# Minibinder substitutions against a transcriptional regulator's effector binding domain

Target, an effector binding domain protein from Eubacteriales (possibly one domain of it): MSLNYITEAKFKKVVFMILEYEKLSFTNLMSVRKVMSYKDIKNEIDNLSKIIKKYNAESLGFIFARPYDITEIDSNKYFDMEILVPVDKKIPDFRDYKFIDNFNLINAFKITHTDSADSLQEVLSDIGEYTSSKNLNPATFVIDASYGSSYMSLSDELEIDIYISM

Starting minibinder, 89 residues: MRIEVEAEFLDEDTALVRVREGDDVRELELPLNQPESPTVVNNDSSGNPSDPPLRVVYFPFELPDGRKRHLVLLSRDGSDSIIAFLEPA

Computed backbone of the complex, before any changes:
Amino acid sequence: MSLNYITEAKFKKVVFMILEYEKLSFTNLMSVRKVMSYKDIKNEIDNLSKIIKKYNAESLGFIFARPYDITEIDSNKYFDMEILVPVDKKIPDFRDYKFIDNFNLINAFKITHTDSADSLQEVLSDIGEYTSSKNLNPATFVIDASYGSSYMSLSDELEIDIYISM
Amino acid sequence: MRIEVEAEFLDEDTALVRVREGDDVRELELPLNQPESPTVVNNDSSGNPSDPPLRVVYFPFELPDGRKRHLVLLSRDGSDSIIAFLEPA
Repeated sequence: MSLNYITEAKFKKVVFMILEYEKLSFTNLMSVRKVMSYKDIKNEIDNLSKIIKKYNAESLGFIFARPYDITEIDSNKYFDMEILVPVDKKIPDFRDYKFIDNFNLINAFKITHTDSADSLQEVLSDIGEYTSSKNLNPATFVIDASYGSSYMSLSDELEIDIYISM
Repeated sequence: MRIEVEAEFLDEDTALVRVREGDDVRELELPLNQPESPTVVNNDSSGNPSDPPLRVVYFPFELPDGRKRHLVLLSRDGSDSIIAFLEPA
């Protein structure tokens, strides 16, 4: 009999690193900003991947997600979401997808969060509502898919860095 | 400096929070339901509040070197998810 089965079912972990202000800087990113359900986020990441390949560019393996606001319609959550993917070179704008020359966060602190993919939607929502309620810039969720993890699965344990600008 | 914060529910109104700095581990049992705590309300497309609201609870916390911070706990009624972190000064 496992004595910990109840604890594991309810346990959520947030790994917090206190650093003096951190910087996050990248050049050459492909981006989209639109209202998305959680399910749409996977589709938009796929669309970004297709566009990057269309222009013979390569992703650097990072995916940034920035929830500006959250709305609920019929018990479904929708995010005013910006997704950015750092790439290896400049590529043209395409429809709703925009090329960004520079992405810089300064004066941010980093939280490292480890959890199952099932909880990620709730973390996005909770952090997004928190930062919005404080009139802060959106938090930046950094997913590192460069180490062979399938970000499209989201069924595995994920380590996500969350940058909160103050 | 690296500080790890873990949180879990003890019951619907109480969290167990564990704060680790190296070998220093502190456990705190913290109430989630405080009358003066702010909540965040998200409205649906009709302008009605989404349920349940996000509870935001602050607790004063002192680092081993004497610096003061706030422990922030985010939770919702009926959710088995809780988020905890230290807010910088």

The binder lies across two parts of the target: a strand running through K13–I18, and a helix spanning E122–K134, with F109 and I111 nearby. Every structure and outcome here is a prediction, with no binding measured. Each step alters the binder and is compared with the reference, the best design so far.

## Step 1: E4Q/F85D

E4Q/F85D is a large predicted loss, and the variant has no reliable pose. Binder E4 only grazes target V15 and F16, whereas F85 rests against target I111 and Y130. A charge on that hydrophobic patch is the likelier cause.

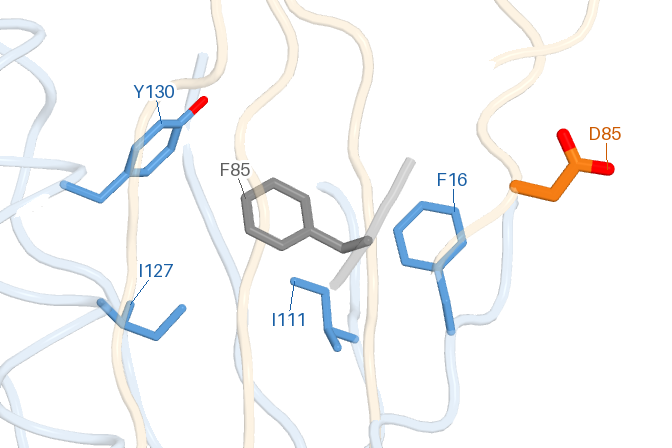
F85D on the reference pose near target F16, I111, I127 and Y130, with the old side chain gray, the new orange and target residues blue. The close-ups each come from a single predicted structure, whose polar contacts are dashed; some don't hold up in repeat predictions, and the text doesn't count them.

## Step 2: L54V/S81Y

L54V/S81Y is inferior by the score. Binder L54 spans target D126, E129 and Y130, but the shorter valine reaches only D126. Y81 keeps serine's contact with target E122, adds V123 and hydrogen-bonds to D126, apparently without making up for the lost packing.

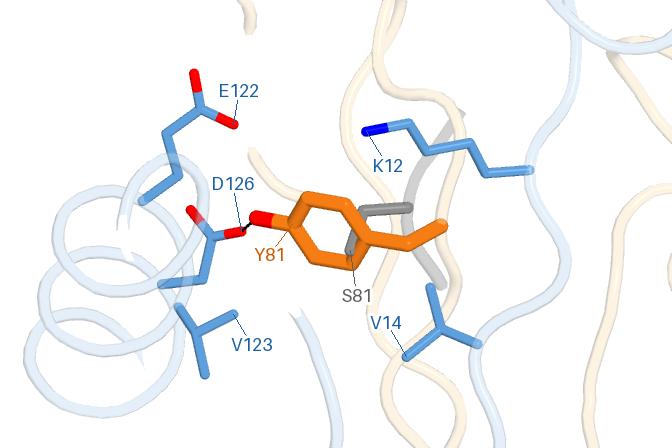
S81Y near target E122, V123 and D126, with the old binder laid onto the new pose.

## Step 3: R2I/A7M

R2I/A7M leaves the score essentially level and is not kept. Isoleucine touches target M17 just as arginine does, and M7 forms a backbone hydrogen bond with target K12. Gains elsewhere may be offset by binder E87 losing its salt bridge to target K134.

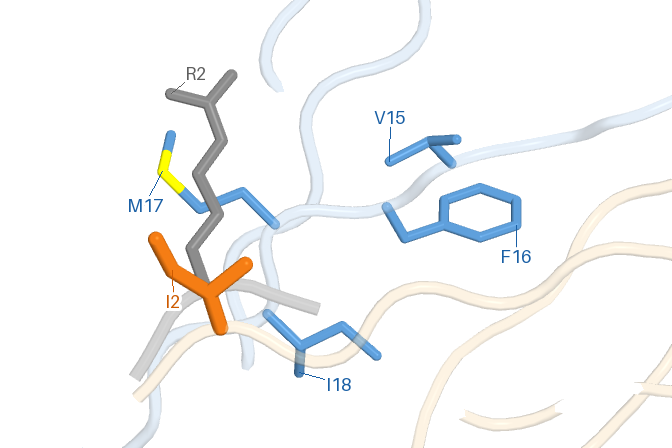
R2I beside target V15, F16, M17 and I18.

## Step 4: F9D/D44Y

F9D/D44Y makes no clear difference to the calculation, so the reference stands. Both positions gain a contact, D9 with target F11 and Y44 with target S133. The pose shifts, however, and hydrogen bonds to target E72 and E122 disappear.

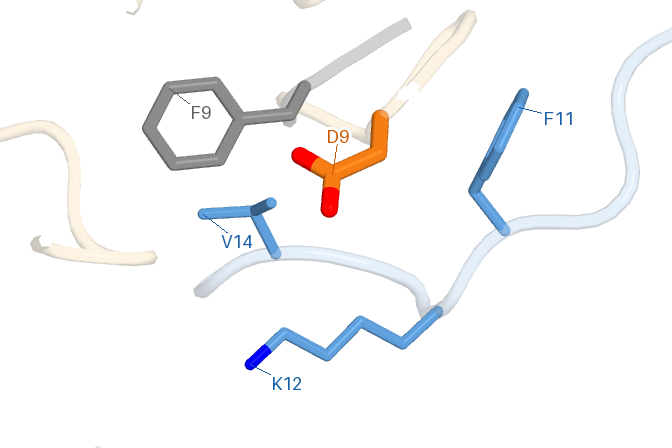
F9D near target F11, K12 and V14, with the old binder laid onto the new pose.

## Step 5: E8W/P52N

E8W/P52N is expected to be a stronger binder and becomes the reference. Binder E8 contacts target F11, while W8 lies against K12 and K13, whose long aliphatic stems can suit an aromatic ring. Position 52 makes no lasting contact either way, although nearby binder S45 gains a backbone hydrogen bond with target E72. Either substitution could be responsible.

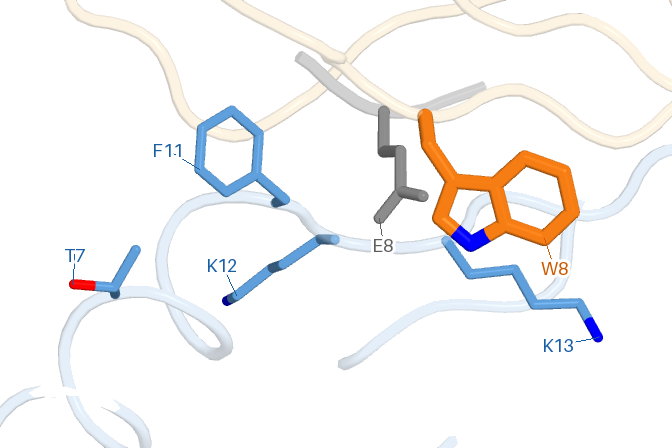
E8W beside target T7, F11, K12 and K13.

## Step 6: P38Q/T39I/P64L

P38Q/T39I/P64L is favored by the calculation and carried forward. None of the old residues holds a steady contact, and of the new ones only I39 even brushes the target, at S133 and K134. The pose shifts, bringing binder E6 onto target V14 and binder D44 onto target T71. Direct contacts at the substituted positions do not explain the gain.

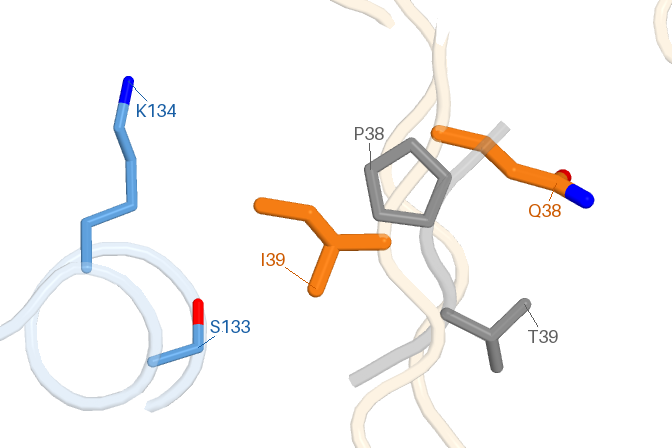
T39I and P38Q near target S133 and K134.

## Step 7: R2Q/S50N/A84E

R2Q/S50N/A84E is strongly disfavored, with no dependable pose. In the reference, binder R2 leans on target F16, while S50 and A84 skim target E72 and V15 respectively. A larger, charged residue may fit poorly at 84, but the cause is unresolved.

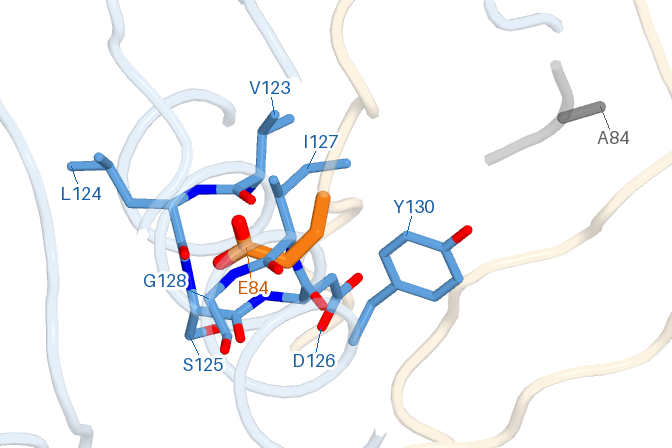
A84E on the reference pose, with target V123 through G128 and Y130.

## Step 8: E4K/I39E/S45E

E4K/I39E/S45E is expected to be a much weaker binder. E39 gains a salt bridge to target K134, but E45 gives up serine's contact with target D69, perhaps through charge repulsion. Position 4 moves from target F16 to V15 and M17, and the backbone of binder I3 pairs with target I18 instead of M17. The strand has slipped by one residue, which may contribute.

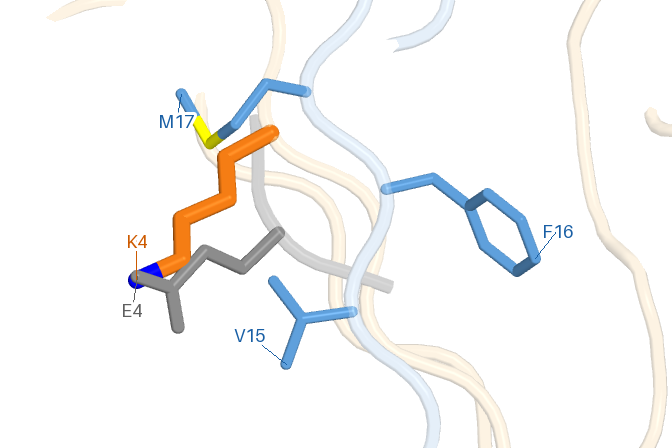
E4K beside target V15, F16 and M17.

## Step 9: F9V/F85H/L86G

F9V/F85H/L86G is far inferior by the score and yields no trustworthy pose. Binder F9 has no stable contact, but F85 now sits among target M17, F109, I111 and Y130, and L86 covers target M17 and L19. A polar histidine and a glycine probably leave this hydrophobic surface poorly filled.

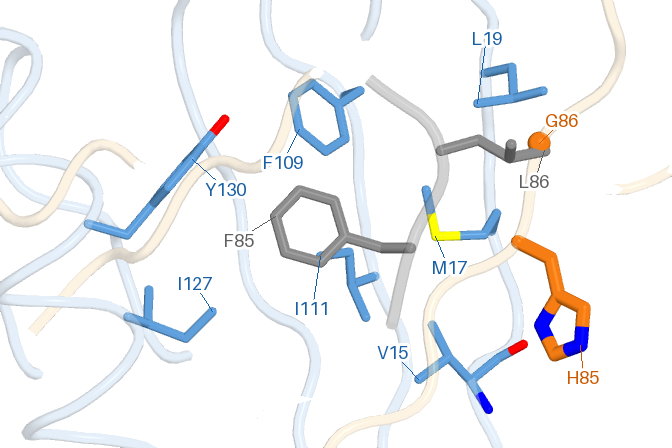
F85H and L86G on the reference pose, near target M17, L19, F109, I111 and Y130.

## Step 10: E6Q/R18E/P88F

E6Q/R18E/P88F is a predicted loss. Position 6 moves from target V14 to V15, and E18 removes a like-charge approach to target K12. F88 extends proline's contact with target F109 to Y21 and M166. These apparent benefits may be outweighed elsewhere: binder W8 leaves target K12, and binder Y58 loses its hydrogen bond to target K134.

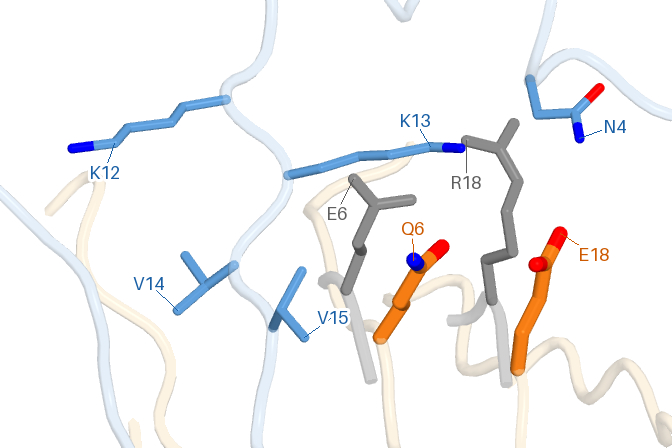
E6Q and R18E near target K12, K13, V14 and V15.

## Step 11: L54V/D80L/I82L

The calculation heavily disfavors L54V/D80L/I82L. As in step 2, valine at 54 falls short of target Y130. L80 trades aspartate's contact with target F11 for a glancing one with V14, and position 82 stays marginal. The pose also shifts, again pairing binder I3 with target I18.

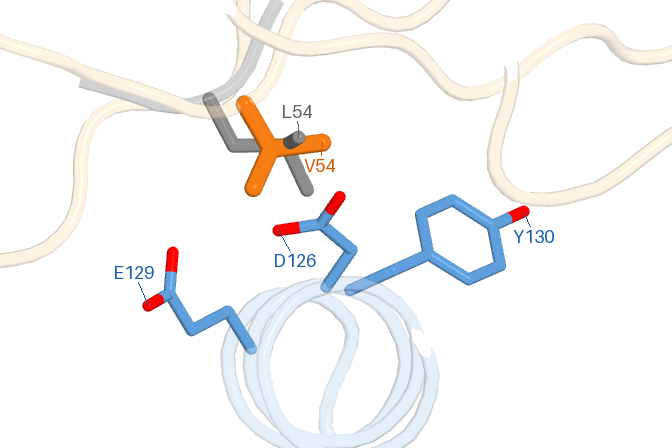
L54V beside target D126, E129 and Y130.

## Step 12: S50L/V57A/D77P

S50L/V57A/D77P is superior by the score and becomes the reference. Binder S50 hardly reaches target E72, whereas leucine lies against both E72 and E129, plausibly covering their aliphatic portions. Binder S45 also gains hydrogen bonds to the backbone of target I70. Positions 57 and 77 stay out of steady contact, but indirect effects from them cannot be excluded.

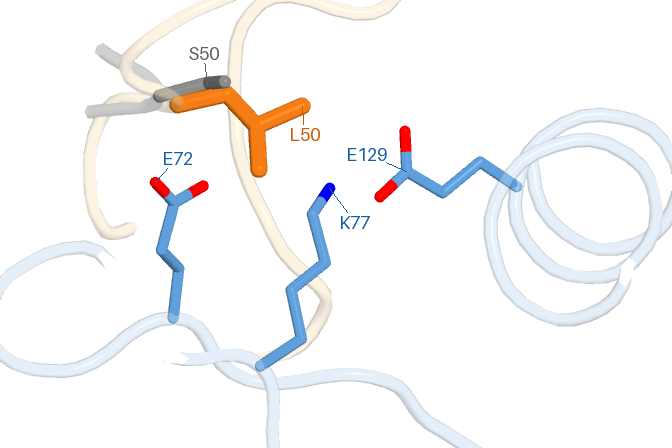
S50L beside target E72, K77 and E129.

## Step 13: L54D/F85L/L86V

L54D/F85L/L86V brings a large predicted loss and an uncertain pose. Aspartate at 54 would face the acidic target residues D126 and E129. The other two substitutions shrink the side chains that cover target M17 and, for 85, F109, I111 and Y130. Repulsion and lost packing could both contribute.

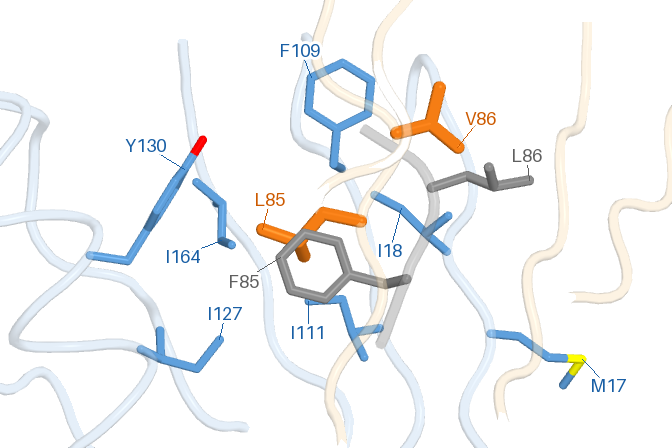
F85L and L86V near target M17, F109, I111 and Y130.

## Step 14: F85Y/P88V

F85Y/P88V is expected to bind much more weakly, and no pose is well supported. Tyrosine adds only a hydroxyl, but the hydrophobic pocket around binder F85 may not accommodate it. Valine also replaces the rigid proline that rests on target Y21 and F109.

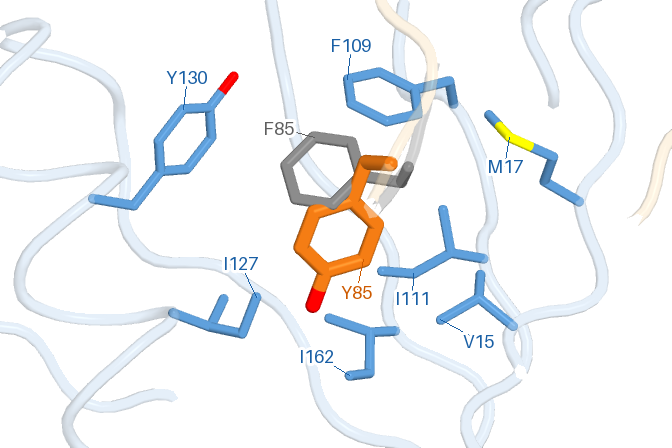
F85Y on the reference pose, among target M17, F109, I111, I127 and Y130.

## Step 15: E4D/V5I/F85Y

E4D/V5I/F85Y scores as far inferior. D4 loses glutamate's packing on target V14 and F16, and the backbone partner of position 5 moves from target V15 to F16, another one-residue slip. Y85 hydrogen-bonds to target Y130 and keeps I111, but exchanges M17 and F109 for I18 and I164. Both tyrosine variants fare badly, which casts suspicion on the hydroxyl without isolating it.

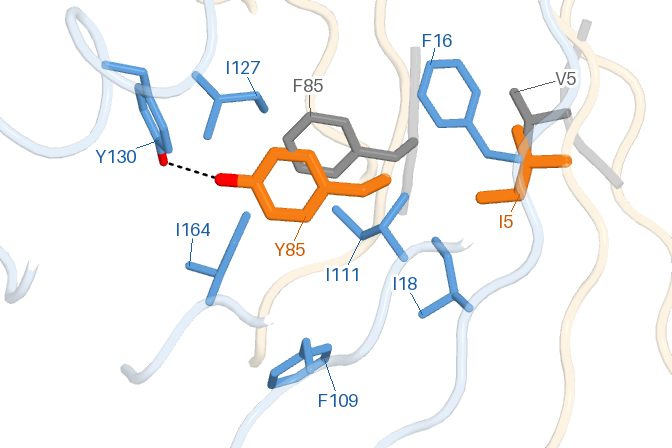
F85Y and V5I near target F16, I18, I111, Y130 and I164.

## Step 16: L54F/L74R

L54F/L74R is strongly disfavored by the calculation, which finds no convincing pose. In the reference, both binder leucines pack against target D126 and Y130. Phenylalanine may crowd this helix face, and arginine may bury a charge there despite the neighboring acids.

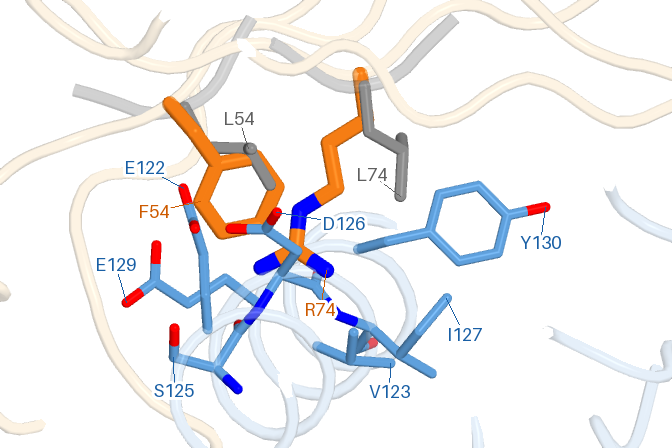
L74R and L54F on the reference pose, beside target D126, E129 and Y130.

## What this target wants from a binder

The best design is that of step 12, carrying E8W/P38Q/T39I/S50L/P52N/V57A/P64L/D77P. It has a confidently modelled interface and is expected to be a much stronger binder than the start.

Final sequence: MRIEVEAWFLDEDTALVRVREGDDVRELELPLNQPESQIVVNNDSSGNPLDNPLRVAYFPFELLDGRKRHLVLLSRPGSDSIIAFLEPA

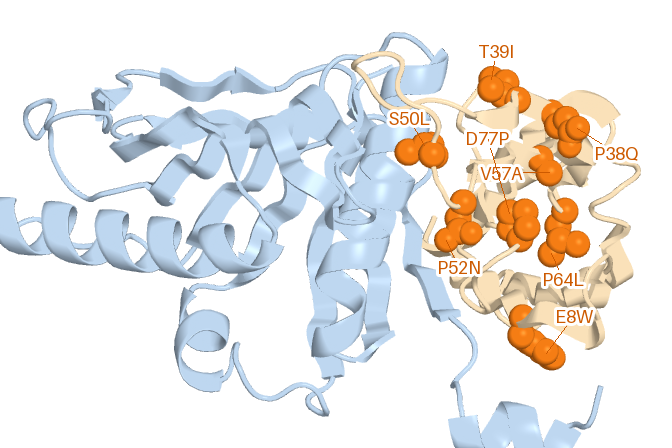
The final complex, with the target pale blue, the binder pale orange and side chains that differ from the start as orange spheres.

The predictions favor a hydrophobic center around target Y130. Binder F85 sits among target M17, F109, I111 and Y130, with L86 and P88 alongside, while binder L54, V56, V72 and L74 cover the helix. Every variant replacing F85 or L54 fares worse, so phenylalanine and leucine are the safest choices there, although neither is ever changed alone.

They also favor an edge strand in which binder I3, V5 and A7 pair with the backbones of target M17, V15 and K13. All three variants that slip this pairing show large predicted losses, as do all that replace binder E4.

At the rim, the favored designs place binder W8 against target K12 and binder L50 across target E72 and E129. They retain salt bridges from binder R76 to target D126 and E129, and from binder E87 to target K134.

The calculations argue against charged or polar groups in the hydrophobic center and against resizing its side chains. An added salt bridge or hydrogen bond does not rescue the variants that lose central packing or strand register.